Biochemist: The target is a RusA family crossover junction endodeoxyribonuclease from Streptomycetaceae: MIWDFVIPGIPLSVNSKDAKKKQRWIEHVRSCATGKLPEDGFPLSGDVSVSVTYFHSGGTDVDIDNILKRIIDGMYPEVMDDDAQIQDVSASRREMVGASFRNPPPIILPYLVSADPFVYVTVYAAMPQEELPWIGKMKR

The starting binder is a nanobody: QVQLQESGGGLVQAGGSLRLSCAASGNTSGVYIFGWYRQAPGKEREFVAAIDYEGGTEYADSVKGRFTISRDNAKNTVYLQMNSLKPEDTAVYYCASAFGKYWGQGTQVTVSS

Backbone model:
Amino acid sequence: MIWDFVIPGIPLSVNSKDAKKKQRWIEHVRSCATGKLPEDGFPLSGDVSVSVTYFHSGGTDVDIDNILKRIIDGMYPEVMDDDAQIQDVSASRREMVGASFRNPPPIILPYLVSADPFVYVTVYAAMPQEELPWIGKMKR
Amino acid sequence: QVQLQESGGGLVQAGGSLRLSCAASGNTSGVYIFGWYRQAPGKEREFVAAIDYEGGTEYADSVKGRFTISRDNAKNTVYLQMNSLKPEDTAVYYCASAFGKYWGQGTQVTVSS
């Protein structure tokens, strides 16, 4: 894991047609993504994998496949130069109530206690294509 | 199902120390994460500190280095050691657990200048 951050709130669907709501959400994401960036090493220059987890308290109508675009829109150019650097994307939805957390990332603890909905984002270096179990480097 | 009871609040001079306790009782199986929140008059409730079952901790920036959260899992009790207290720390302090479901009644901390 190269870097992680929390976005408080309920994520915006890519299907939202409200341009002001879209812009406010993206600005919110950007503020969260950049609020504690290290002095150096950013924007990331290599290929990355991005994981997005929406934590909620039940009764959500969020479709997990619809939240990625507007979160990623808030991450460049400050976290990575270009969204073309993203080789892998994953999204998950998790209900907090009734869950057990073992060694959770400390930055999510306030939200687990309060049960306020939030998104947890992690950024990893993408696995080089030649290291994937079914894709290799062409031998010469 | 779970009751949280805070204790240890009071009046203290600036620069002083207090230790808050939060005792959990009832059906505490599955209650793994505890936090302290505070609310000053006319302000929104704010996060202070949290601790997970394994002892991982998080703090608000305003208290980091001065406050320490700890737990005794055998007693189902969480502590907040507050050192170098400032008048700005004056608030009602609440213990919370189980994803916002269980809150204590609060204990008053007053820091005089």

How does it sit?

Structural biologist: All structures and binding changes here are computed, with nothing measured in the lab. Numbering is sequential along each chain. The nanobody covers the target's helical stretch from P106 to S114 and the preceding loop. Binder I33 and F99 meet hydrophobic side chains, including target F101 and L112, while binder Y37 and G100 hydrogen-bond to the target's backbone. Binder E54 and D61 form salt bridges with target R102 and K36, respectively.

Biochemist: Briefly, S29F in CDR1 and binding?

Structural biologist: No predicted effect. Neither serine nor phenylalanine makes steady contact with the target.

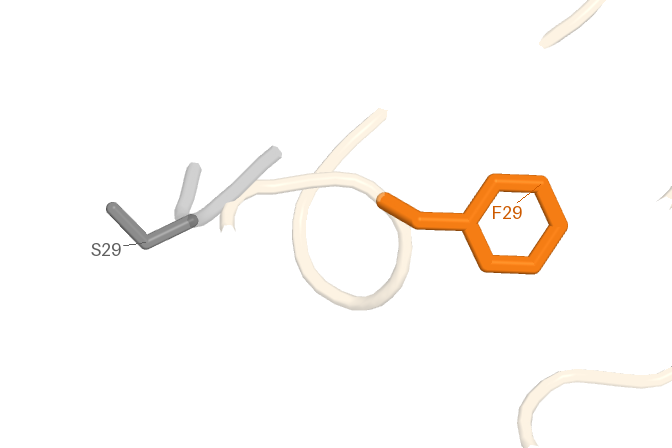
S29F, with the old binder overlaid on the new pose and no target residue close enough to draw; close-ups show old side chains gray, new ones orange and target residues blue. Throughout, dashed lines are the polar contacts of just the one model drawn; the description keeps to bonds found in a majority of the models.

Biochemist: Is S29F plus T57A likely to strengthen binding?

Structural biologist: No, probably neutral. F29 still finds no partner, and CDR2 position 57 only grazes target P106 and L109 either way. The starting design stays.

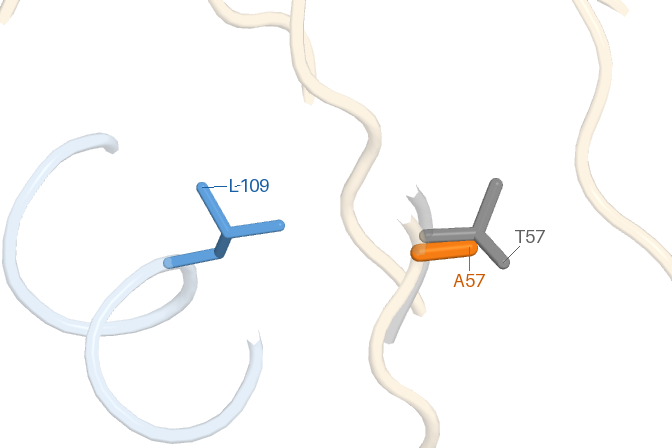
T57A beside target L109.

Biochemist: What do G35L and G56V do to affinity?

Structural biologist: They reduce predicted affinity sharply, leaving no reliable pose. These glycines, in CDR1 and CDR2, lie by target V113 and L109, respectively. Added bulk may not fit, though either mutation could be responsible.

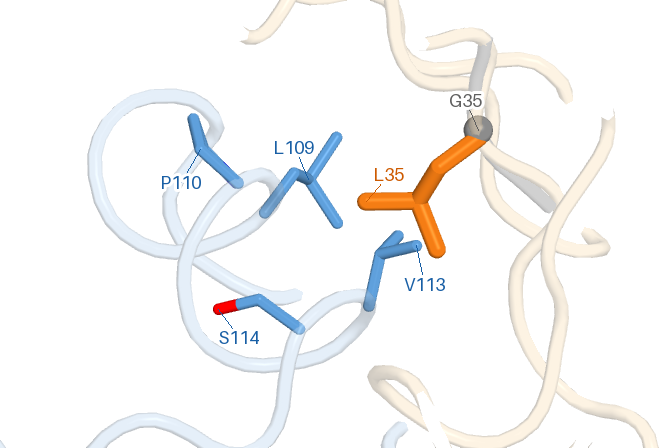
G35L overlaid on the earlier pose, near target L109, P110, V113 and S114.

Biochemist: I33G, D52S, E54S and G56K together?

Structural biologist: Predicted binding is greatly impaired, and the model cannot place the nanobody confidently. The mutant gives up the isoleucine that lies against target F101, L109 and L112, and the glutamate paired with target R102. Both losses are plausible causes, but neither is isolated.

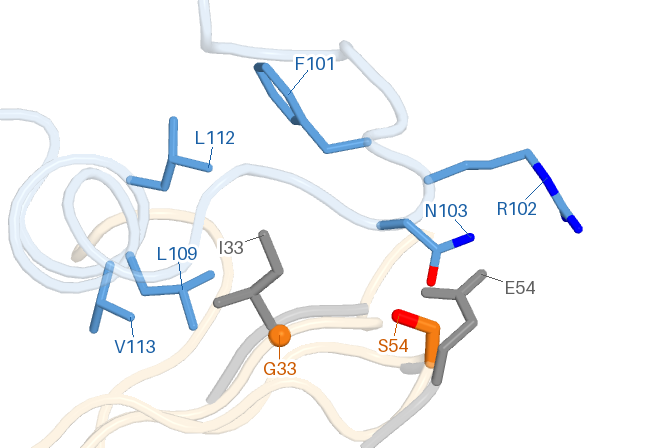
E54S and I33G overlaid on the earlier pose, near target F101, R102, N103 and L112.

Biochemist: Are Y32F, I33G, D52T and F99Y likely to strengthen binding?

Structural biologist: No, they probably weaken it. Binder positions 32 and 33 lose steady contact, and Y99 retains only target F101. T52 shifts from target P104 to L109, and binder Y37 and W103 reach target S114, apparently too little to replace the lost hydrophobic packing.

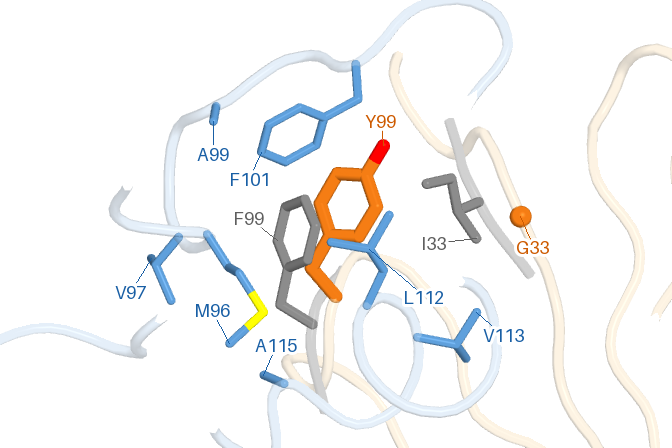
F99Y and I33G near target M96, V97, F101 and L112.

Biochemist: What does F99L alone do to affinity?

Structural biologist: It reduces it, in the model. The CDR3 phenylalanine touches target M96, V97, F101, L112 and A115, whereas leucine keeps only M96 and L112. It seems to cover this patch less well than the ring.

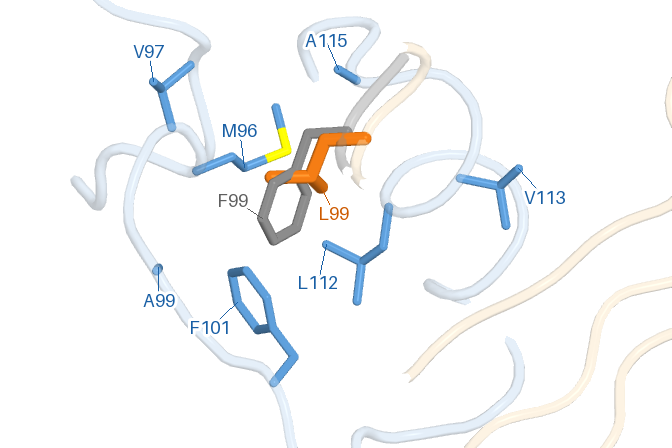
F99L near target M96, V97, F101, L112 and A115.

Biochemist: Briefly, Y32W?

Structural biologist: No predicted change. Tyrosine rests on target S100; tryptophan adds F101, L112 and a hydrogen bond to the target's A99 backbone. However, binder I33 loses L112, so the gains may be offset.

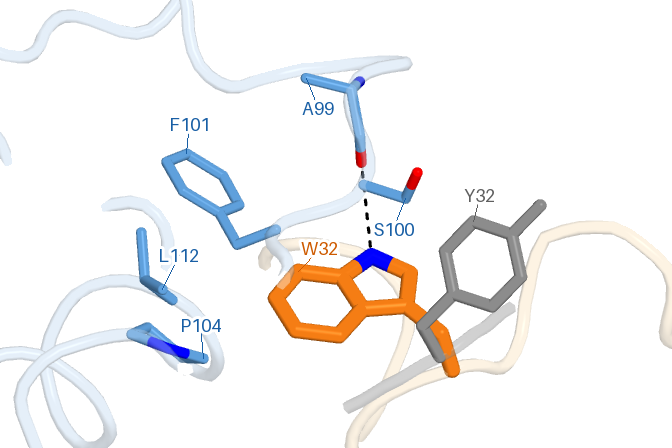
Y32W near target A99, S100, F101 and L112.

Biochemist: Is D52Y with F99L likely to help?

Structural biologist: No, it probably weakens binding. In CDR2, Y52 keeps target P104, adds L109 and hydrogen-bonds to the F101 backbone. Yet L99 again reaches only target M96 and L112, and the tyrosine does not rescue it.

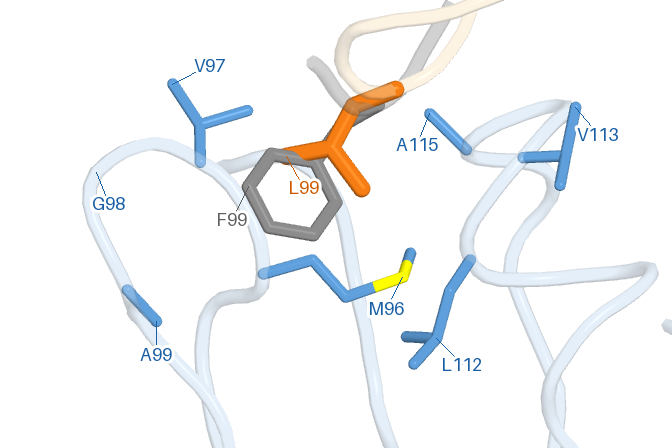
F99L near target M96, V97, L112 and A115.

Biochemist: What does E54L do to affinity?

Structural biologist: It lowers predicted affinity greatly, with no dependable pose. Glutamate pairs with target R102 and lies against N103. Leucine offers neither charge nor hydrogen bonding, which probably suits this polar spot poorly.

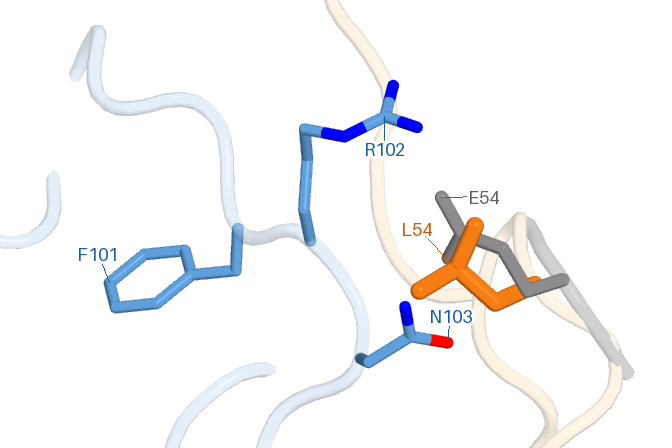
E54L overlaid on the earlier pose, near target F101, R102 and N103.

Biochemist: D52L and E58L, and binding?

Structural biologist: Severely impaired in the prediction, again without a trustworthy pose. Binder D52 rests on target P104, and E58 on P106, L109 and P110. Leucine might seem suited to such nonpolar neighbours, and the contacts don't explain the loss.

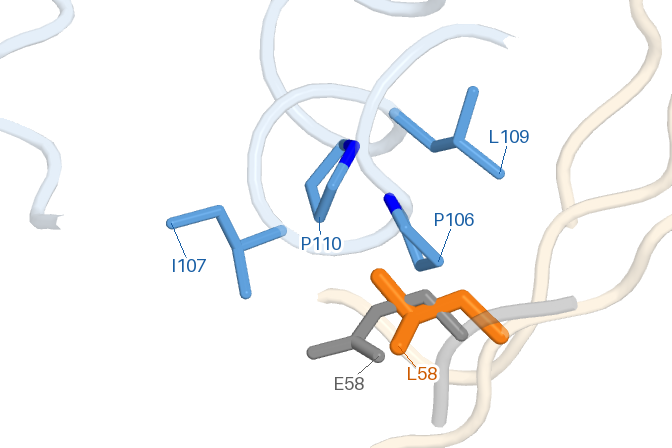
E58L near target P106, I107, L109 and P110.

Biochemist: Is F34T likely to strengthen binding?

Structural biologist: Yes, likely, and this mutant becomes the best design so far. Both side chains merely brush target V113, so the effect may be indirect, perhaps through how CDR1 sits.

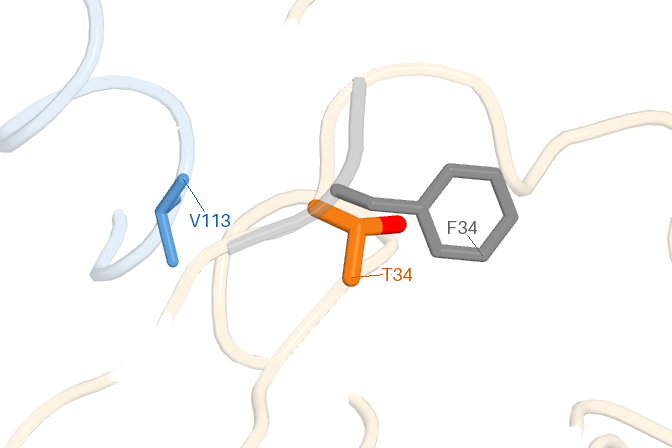
F34T beside target V113.

Biochemist: On that background, what do I33M, A50P, G56S and F99M do?

Structural biologist: They cut predicted affinity steeply, and no convincing pose emerges. Binder I33, A50 and G56 all border target L109, and F99 covers V97, F101 and L112. Flexible methionines may fit less snugly, or proline may distort CDR2; these can't be separated.

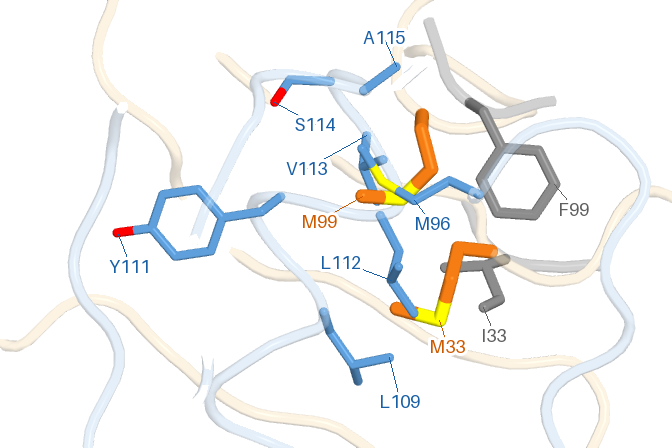
F99M and I33M overlaid on the earlier pose, near target M96, L109, L112 and V113.

Biochemist: Briefly, S29F, Y32R, D52S and T57A?

Structural biologist: They improve predicted binding, and all are carried forward. F29 and R32 lightly touch target S100 and F101, respectively. S52 keeps the aspartate's contacts with target P104 and L109, A57 remains marginal, and binder E58 loses L109. The earlier neutral result for S29F with T57A hints at Y32R or D52S, but the contacts show no clear cause.

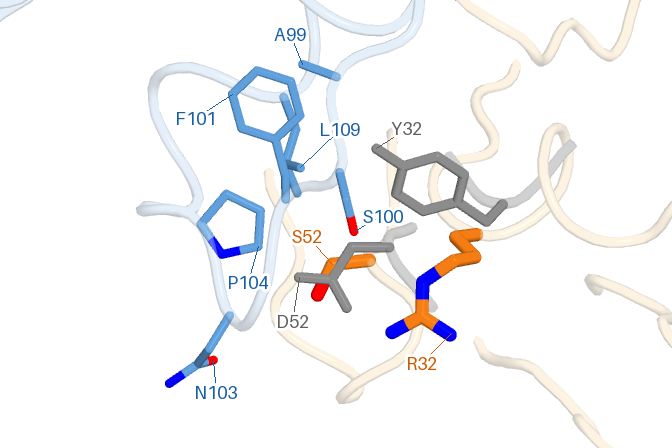
D52S and Y32R near target S100, F101, P104 and L109.

Biochemist: Is going smaller still, with S52G, likely to strengthen binding?

Structural biologist: No, it probably weakens it. Glycine loses target P104 and only skims L109. Serine's small side chain seems to provide useful packing, and it may also steady the loop.

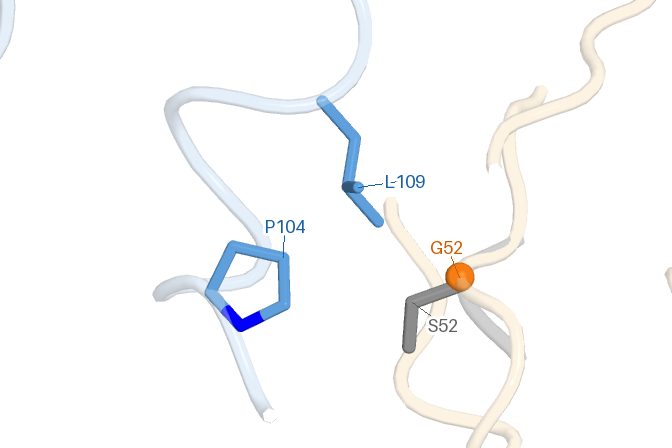
S52G near target P104 and L109.

Biochemist: What do E54D and G56S do to affinity?

Structural biologist: They reduce the computed affinity. In the best design so far, E54 lies against target R102 and N103 and hydrogen-bonds to the N103 backbone. The shorter aspartate keeps N103 but loses R102. S56 makes only glancing contacts, and target L109 trades binder S52 for E58. Lost reach or crowding at 56 could be responsible.

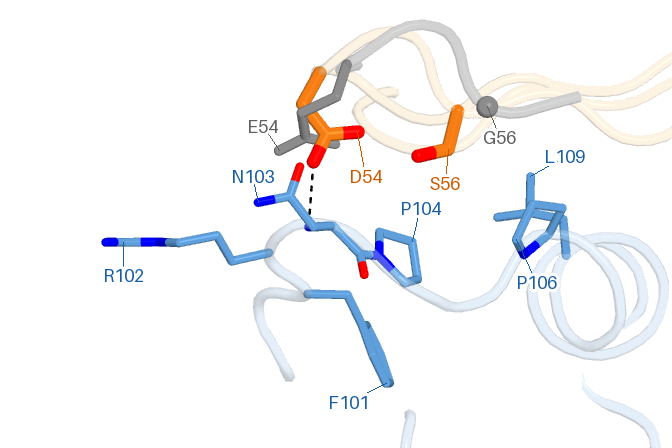
E54D and G56S near target R102, N103, P104 and L109.

Biochemist: T34L with F99G, and binding?

Structural biologist: Improved, by prediction, giving a new best design so far. L34 has no steady target contact. G99 gives up the ring's packing but forms a backbone-to-backbone hydrogen bond with target L112. Binder R32 now bonds to the target's F101 backbone, despite nearing the like charge of R102, and S52 loses target L109. Glycine may let the backbones approach in a way leucine doesn't, though T34L could share the credit.

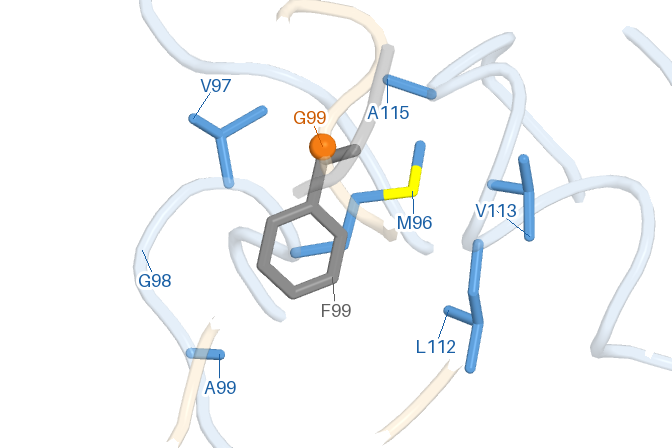
F99G near target M96, V97, L112 and V113.

Biochemist: Is I33T likely to strengthen binding?

Structural biologist: No, it probably weakens it. Isoleucine sits against target F101, L109 and L112, while threonine only brushes P104, L109 and V113. Binder A98 picks up L112, but R32 loses its hydrogen bond. The smaller, polar side chain appears to underfill this hydrophobic patch.

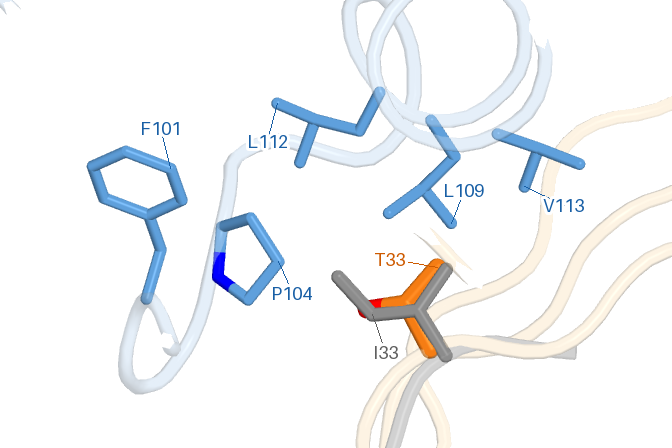
I33T near target F101, P104, L109, L112 and V113.

Biochemist: Which design is best overall?

Structural biologist: The one with S29F, Y32R, F34L, D52S, T57A and F99G relative to the start. It is predicted to bind far better, with a confidently modelled interface: QVQLQESGGGLVQAGGSLRLSCAASGNTFGVRILGWYRQAPGKEREFVAAISYEGGAEYADSVKGRFTISRDNAKNTVYLQMNSLKPEDTAVYYCASAGGKYWGQGTQVTVSS

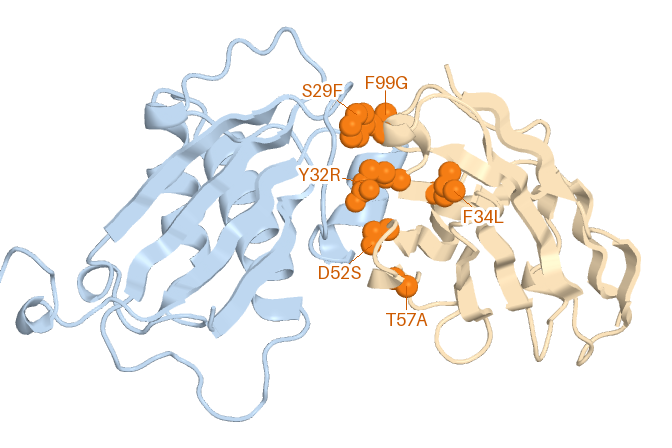
The final complex, with the target pale blue, the binder pale orange and side chains that differ from the start as orange spheres.

Biochemist: So what does this target want from a binder?

Structural biologist: The predictions favor hydrophobic packing flanked by hydrogen bonds to the target's backbone. They favor isoleucine at binder position 33, against target F101, L109 and L112; a long, polar glutamate at 54, by target R102 and N103; and serine over glycine at 52, on target P104. Binder G99 and G100 pair with the backbone of target L112 and V113, although glycine at 99 appears only alongside L34. Binder R32 and Y37 add further backbone bonds, while F47, A50 and E58 cover the target's helix and D61 pairs with target K36. Apart from position 32, these supporting residues are never varied alone.

The predictions argue against shrinking I33, making 54 hydrophobic or putting leucine at 99. Every mutant replacing binder G35 or G56 also fares worse, though always with other mutations. Extra contacts, as with W32, do not guarantee better predicted binding.